# A nanobody on the strands of an EssD-like domain

The surface this nanobody covered was a stretch of β-strands and an adjoining acidic loop, where exposed hydrophobic side chains lay among polar and charged ones. It belonged to a type VII secretion system EssD-like domain-containing protein from Pseudomonadota, and the sequence used may be a single domain of that protein. All structures and outcomes here were computed, and none came from an assay.

Target: MGLSDSGLHAKYRHNENGSLKSATAKIRTEDLGKGTSTNSSSRIFARNLGCEGDDAGHAIGNRLGGSGGKSNVFPQAPSVNRGEFRDFEGDVAESVKRGSNVIVRVVPQYDEGSTRPHSILYQARVDGSTESRIFLNPCSCNC

Starting nanobody: EVQLVESGGGLVQAGGSLRLSCVASGISLEDDYLAWYRQPPGNERDWVATIIDDLTAYADSVKGRFTVSRDNAKNTLYLQMNSLEPEDTATYYCWDLEYEIWGQGTLVTVSS

Modelled complex:
């Protein structure tokens, strides 16, 4: 893995249409709280891939050290971004604080040809054990 | 060598049921993110259902009618389809995220 804009050891892959294919990162204690907020460029990027009401959601959370830049954002329903997705990121942060070895993998899932994910696979590997979550990404605008 | 093979498709009347199977060879499906997609005639593949570990998720159009499941001993992914509608007519594909492979598809035709 290489360093991200925020200094995080992260790797990003994007589909040919520009949408995020996957984000993988090793989260260290020194990464906590050092992420960056989204900016106008990343918010426009996410809105162009998704719908008008979407957030530019961090794949690797801000509190986990994730960048707010285009490489780490996807169009995300605000209710998910500000709710259960964020809650799970908190659980991951707690594992890091306890000194666990933590690797996260975030894989948005798409219908064929789509640039807005219908759901997000989130996996946290904590000291060799993997916990998985599926977050639906409902669209409340004209998708 | 590595492949997914779907089966169980066919012609069924509206309101009927079908059970699709996807058998893997050359790989184990255990612990993988597995999904069913469907391709209606003249369209792209749309997501239907996902299973990973004990977690499942469904597209809104199939919730309550379709059930995804897995039998690790048989290395097989299933899709139980109930209360079928003509709009469910499509070629159904299984997908394994870890290997990024599709099966060949199995055709389901629902007549009114």
């Amino acid at each position: 893995m290489g360093l991200s804009d925020s200094g995080l050891h992260a790797k990003y892959r994007h589909n040919e249409n520009g949408s995020l294919k996957s984000a993988t990162a090793k989260i260290r204690t020194e990464d906590l709280g050092k992420g960056t907020s989204t900016n106008s460029s990343s918010r426009i990027f996410a809105r162009n891939l998704g719908c008008e009401g979407d957030d530019a959601g961090h794949a690797i959370g801000n509190r986990l050290g994730g960048s707010g830049g285009k490489s780490n954002v996807f169009p995300q329903a605000p209710s998910v971004n500000r709710g259960e997705f964020r809650d799970f990121e908190g659980d991951v942060a707690e594992s890091v604080k306890r000194g666990s070895n933590v690797i996260v993998r975030v894989v948005p899932q798409y219908d064929e040809g789509s640039t807005r994910p219908h759901s997000i696979l989130y996996q946290a590997r904590v000291d060799g054990s993997t916990e998985s979550r599926i977050f639906l990404n409902p669209c409340s605008c004209n998708c | 060598e590595v492949q997914l093979v779907e089966s169980g498709g066919g012609l069924v009347q509206a309101g009927g049921s079908l059970r699709l199977s996807c058998v893997a060879s050359g790989i184990s499906l255990e612990d993988d993110y597995l999904a069913w997609y469907r391709q209606p005639p003249g369209n792209e593949r749309d997501w239907v259902a996902t299973i990973i570990d004990d977690l499942t998720a469904y597209a809104d159009s199939v919730k309550g009618r379709f059930t995804v499941s897995r039998d690790n001993a048989k290395n097989t992914l299933y899709l139980q389809m109930n209360s079928l509608e003509p709009e469910d007519t499509a070629t159904y594909y299984c997908w394994d995220l870890e290997y990024e492979i599709w099966g060949q598809g199995t055709l389901v035709t629902v007549s009114s």

Residues are numbered sequentially along each chain, without an antibody numbering scheme. In the starting model, the nanobody's three CDR loops met the strands, while its framework lay along the target's Y110–E112 loop. Each trial edited the best design so far, the parent sequence, and was compared with it.

## CDR3 and CDR2 on the strand face

Trial 1 made the CDR3 edit L97S, and what it produced was far weaker predicted binding. The binder's L97 had rested against the target's V107, whereas the serine variant could not be placed on the target with confidence. Serine is short and polar, so it probably left that hydrophobic spot uncovered.

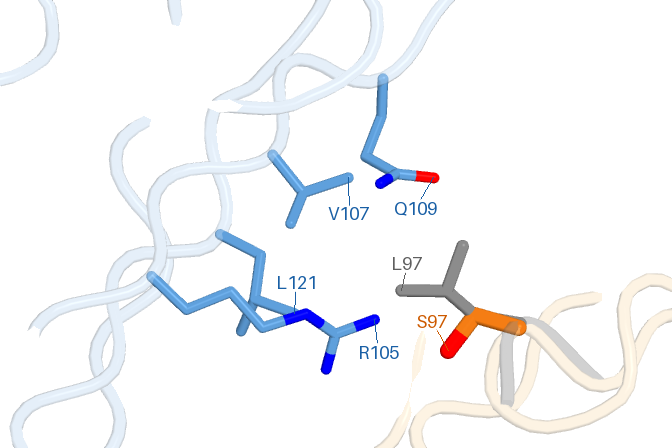
L97S overlaid on the parent's pose near target V107 and Q109, with the old side chain gray, the new one orange and target residues blue. Each close-up shows one of several predicted models, with close polar atoms joined by dashes; the discussion ignores those that don't recur across predictions.

Trial 2 combined T50R and A57Y in CDR2, and in silico the pair looked like a large downgrade. The binder's T50 had grazed the target's I134, and A57 had packed against it. The variant had no reliable pose. Two bulky replacements may have crowded the isoleucine, though neither could be blamed individually.

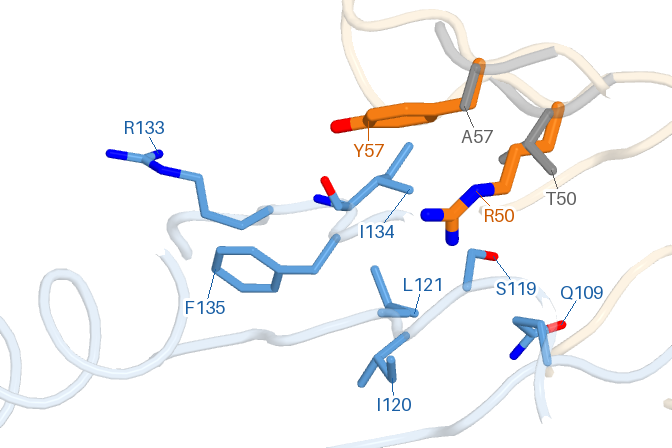
T50R and A57Y overlaid on the parent's pose near target L121, R133 and I134.

For A57F with E100S, in trial 3, predicted binding worsened sharply. These edits put a ring where alanine had met the target's I134 and removed the CDR3 carboxylate that had paired with the target's K21. No convincing complex emerged, and crowding, lost charge or both could have been responsible.

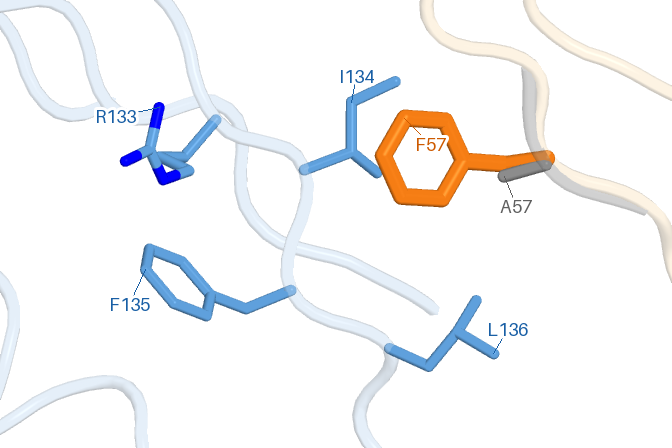
A57F overlaid on the parent's pose beside target R133 through L136.

## The CDR2 turn and CDR1

What D53N produced in trial 4 was tighter predicted binding. This CDR2 residue only brushed the target's S132, as aspartate and as asparagine alike, so the contacts did not explain the gain. Asparagine keeps nearly the same shape and remains polar without the charge, which may have suited the edge of the interface. D53N entered the parent sequence.

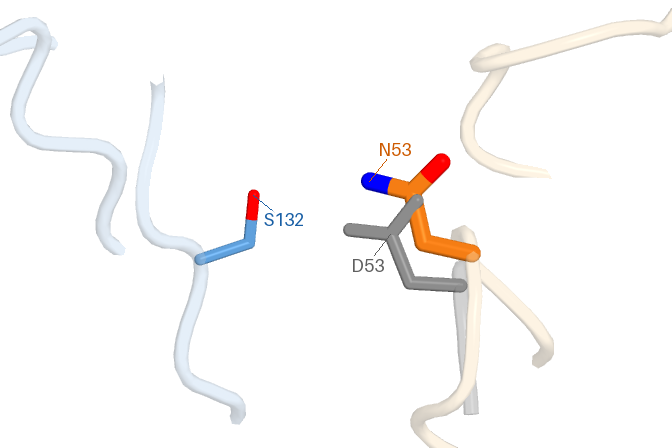
D53N beside target S132.

Checked computationally in trial 5, the CDR1 edit Y33I looked like a severe setback. The binder's tyrosine had lain across the target's Q109 and L121, and with isoleucine the pose became uncertain. A shorter, branched side chain presumably could not replace the reach and flat face of the ring.

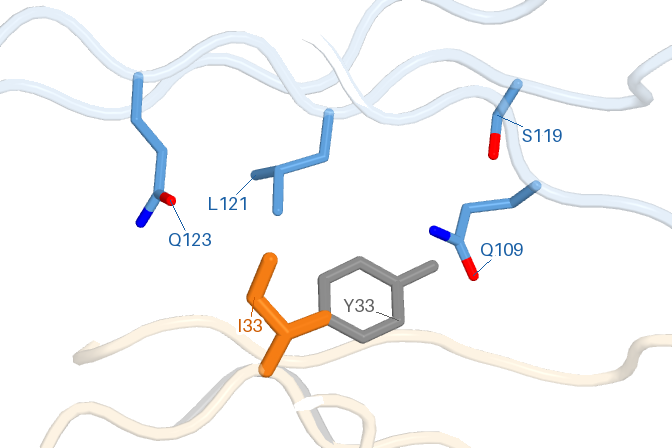
Y33I overlaid on the parent's pose near target Q109 and L121.

Trial 6 paired Y33N with Y58D, and predicted binding fell steeply, leaving no trustworthy pose. The binder's Y33 had covered the target's Q109 and L121, while Y58 in CDR2 had made no lasting contact. Losing the ring at 33 was the likelier cause, but a cost from the new aspartate could not be excluded.

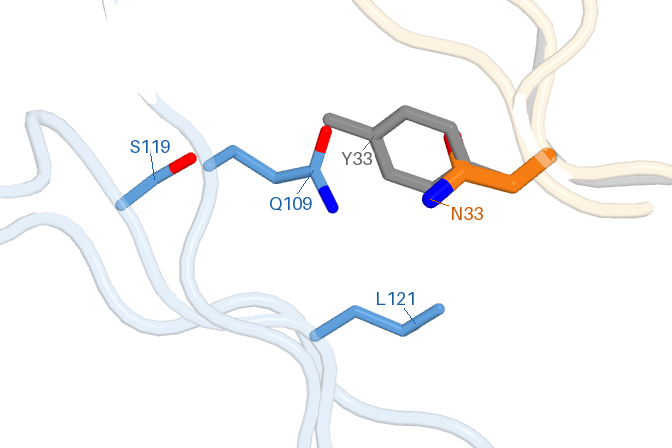
Y33N overlaid on the parent's pose near target Q109, S119 and L121.

## The basic patch and the residues around I134

In trial 7, E100L produced weaker predicted binding. In the current parent sequence, this CDR3 glutamate formed salt bridges with the target's R13 and K21, whereas leucine made no steady contact. A hydrocarbon side chain offers nothing to those positive charges, which probably accounted for the loss.

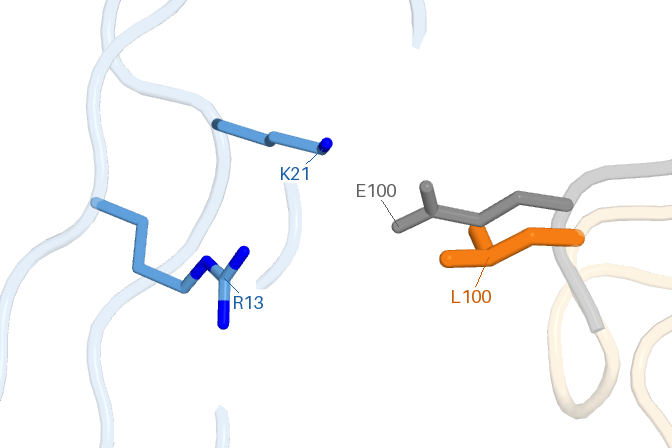
E100L near target R13 and K21.

Trial 8 brought A57N and Y58S, which together looked much worse in the calculations. The binder's A57 had sat against the target's I134, Y58 had lacked a steady partner, and the variant found no dependable pose. A polar amide may have fitted poorly against isoleucine, although the effect of the serine was not separated.

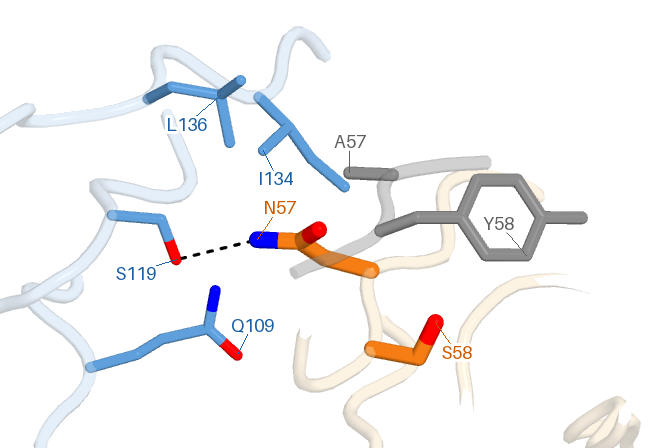
A57N and Y58S near target I134 and L136.

With Y33W and I52V in trial 9, predicted binding dropped a long way. The parent sequence had used Y33 against the target's Q109 and L121, and I52 in CDR2 against I134. The edited nanobody could not be confidently positioned. Tryptophan may have been too broad, or valine too short to maintain the packing.

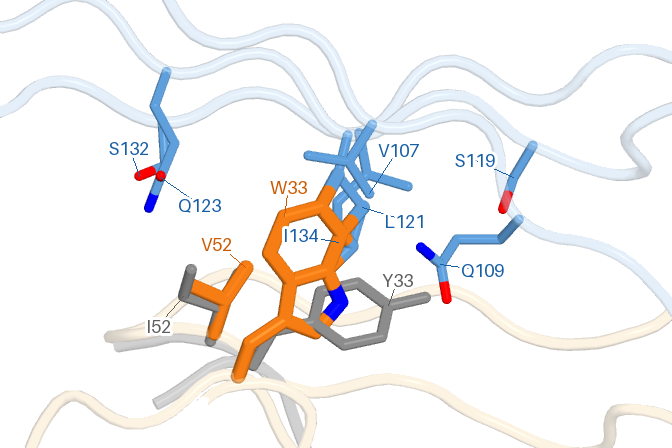
Y33W and I52V near target Q109, L121 and I134.

What Y33W and L55I produced in trial 10 was far weaker predicted binding. Besides enlarging the ring over the target's Q109 and L121, these edits moved the branch point of a CDR2 side chain that had leaned on S132 and R133. The pose was again unreliable. Tryptophan was the common suspect in this trial and the previous one, but it had not been tested alone.

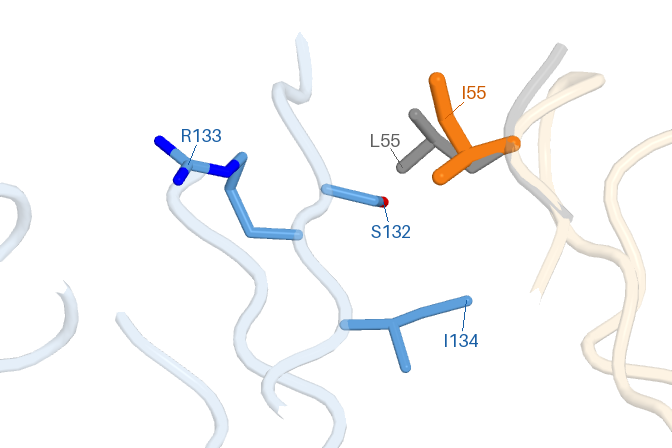
L55I overlaid on the parent's pose beside target S132, R133 and I134.

## The polar rim

Modelled in trial 11, N53L looked like a large downgrade. The binder's asparagine had made only glancing contact with the target's S132, and leucine lost even that. So small a change at the interface hardly explained the result. Leucine may instead have disturbed the CDR2 turn, since turns often favor asparagine or aspartate.

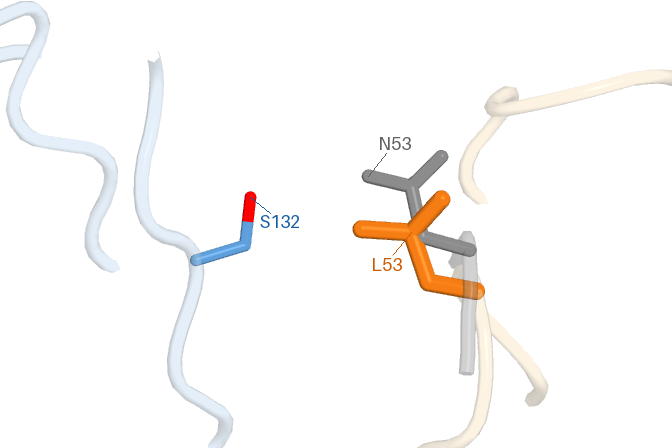
N53L beside target S132.

For E100I, in trial 12, predicted binding worsened greatly. Like leucine before it, isoleucine gave up the glutamate's salt bridges with the target's R13 and K21 and found no stable contact in exchange. Both results pointed to a need for negative charge here, though the contacts did not show why isoleucine cost more.

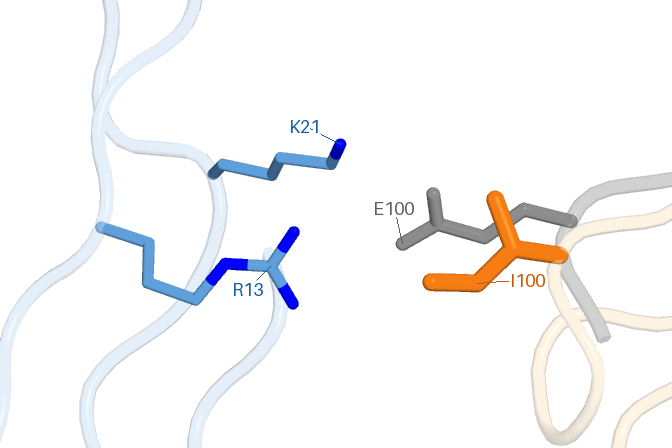
E100I near target R13 and K21.

Trial 13 made the CDR3 edit E98L, which produced weaker predicted binding. The binder's E98 had formed a salt bridge with the target's R105, and leucine had no persistent partner. Here too, a basic target residue seemed better served by a carboxylate than by added hydrophobic surface.

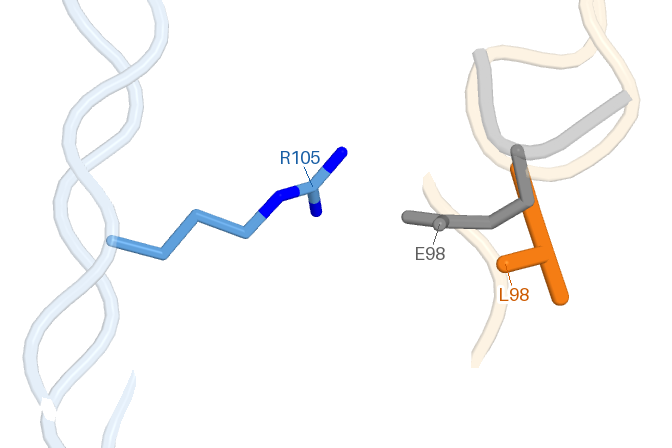
E98L near target R105.

## The Q109–L121 surface and the S132–L136 strand

In silico, the Y33H edit of trial 14 looked like a major loss. Histidine still packed against the target's Q109 and L121, as the binder's tyrosine had, so the contacts alone did not account for it. A smaller, more polar ring may have covered the same residues less effectively.

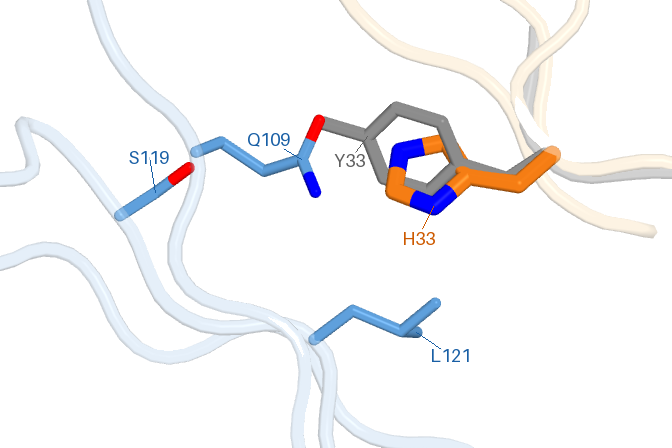
Y33H against target Q109 and L121.

With Y33L and L97V in trial 15, predicted binding declined sharply. The binder's L33 kept contact with the target's L121 but lost Q109. V97 only skimmed V107 and Q109, where leucine had packed against V107. Farther away, the framework's R45 lost its salt bridge with the target's E112. The two smaller side chains may have let the whole nanobody shift, but their shares could not be separated.

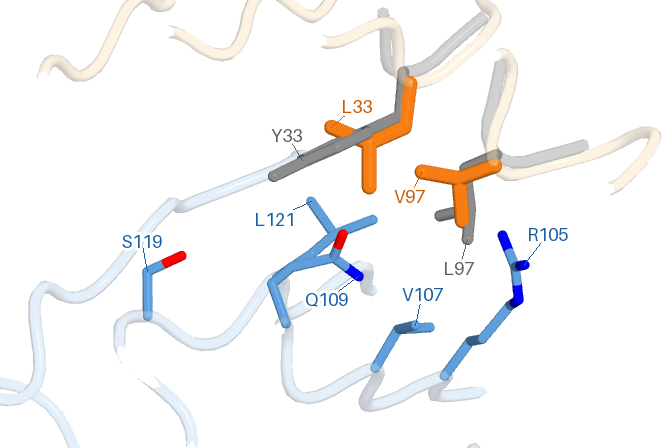
Y33L and L97V near target V107, Q109 and L121.

What D32H and L55Q produced in trial 16 was tighter predicted binding. Position 32, in CDR1, had no steady target contact before or after. The binder's L55 had packed against the target's S132 and R133, while Q55 kept the R133 contact and hydrogen-bonded to the backbone of S132 and I134. The binder's I52 also gained packing against S132.

A glutamine amide can both donate and accept hydrogen bonds, which suits exposed strand backbone. That offered a plausible explanation, although D32H might have contributed through charge or loop shape. Both edits joined the parent sequence.

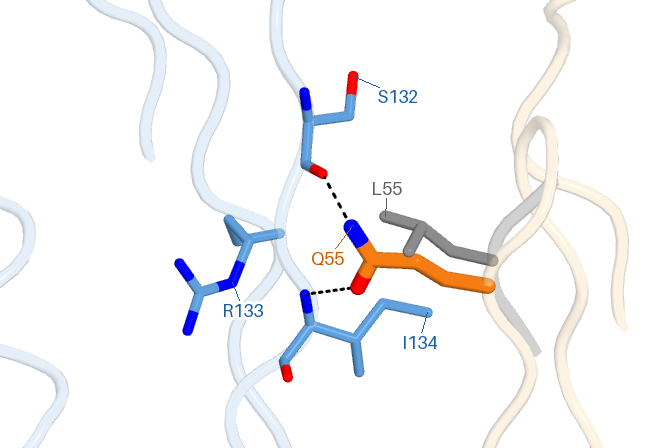
L55Q beside target S132, R133 and I134.

Checked computationally in trial 17, Y58M looked like a wash. The binder's Y58 had by then come into faint contact with the target's L136, and methionine made no steady contact. The ring apparently contributed little to the interface, and the parent sequence kept its tyrosine.

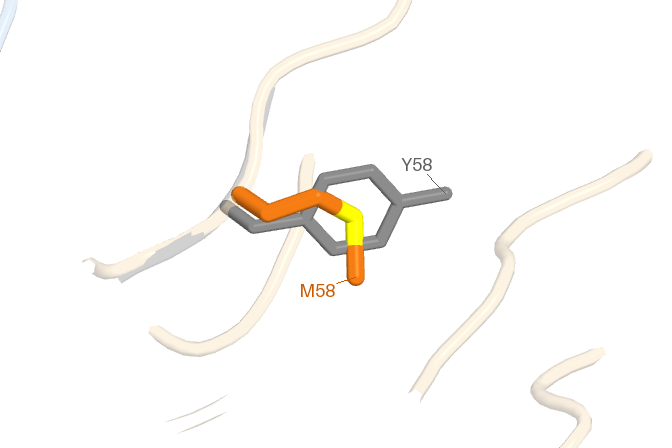
Y58M, with no target residue close enough to be drawn.

## The assembled interface

The best design carried D32H, D53N and L55Q. It had a confidently modelled interface and was predicted to bind far better than the starting nanobody.

Final nanobody: EVQLVESGGGLVQAGGSLRLSCVASGISLEDHYLAWYRQPPGNERDWVATIINDQTAYADSVKGRFTVSRDNAKNTLYLQMNSLEPEDTATYYCWDLEYEIWGQGTLVTVSS

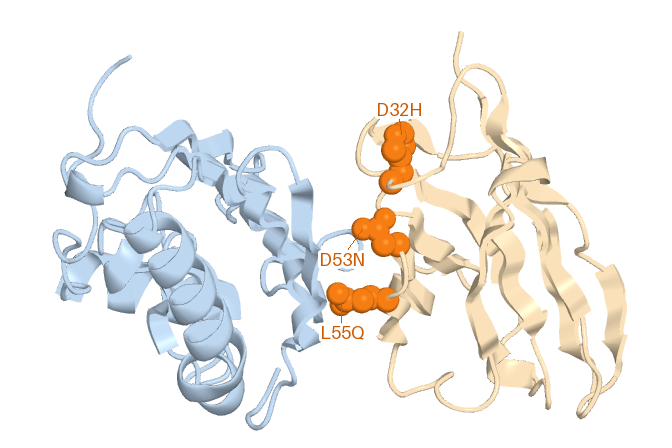
The final complex, with the target pale blue, the binder pale orange and the side chains that differ from the start shown as orange spheres.

On the strand face, the predictions favored closely fitted side chains. The binder's position 33 did best as tyrosine over the target's Q109 and L121, and position 97 as leucine against V107. The binder's T50, I52 and A57 surrounded the target's I134, with I52 also reaching L121 and S132. Keeping that compact set appeared safest, although its members were only ever changed in paired edits.

Around this core, the predictions favored polar partners. The binder's E98 and E100 supplied negative charge for the target's R105 and its R13–K21 pair, respectively. Neutral asparagine was preferred at 53, and glutamine at 55, introduced together with H32, engaged the target's strand backbone.

The framework held the acidic loop. The binder's Y37 hydrogen-bonded to the backbone of the target's Y110, E44 and R45 engaged E112, and W47 made a backbone hydrogen bond to D111 while packing against H118 and L136. These positions were never edited, nor was the binder's D46, which remained near the like-charged D111.

The predictions argued against replacing Y33, shrinking L97, adding bulk beside the target's I134, or putting hydrophobic side chains at binder positions 53, 98 and 100. They favored a snug tyrosine and aliphatic core, bordered by amides and by carboxylates facing the target's basic residues.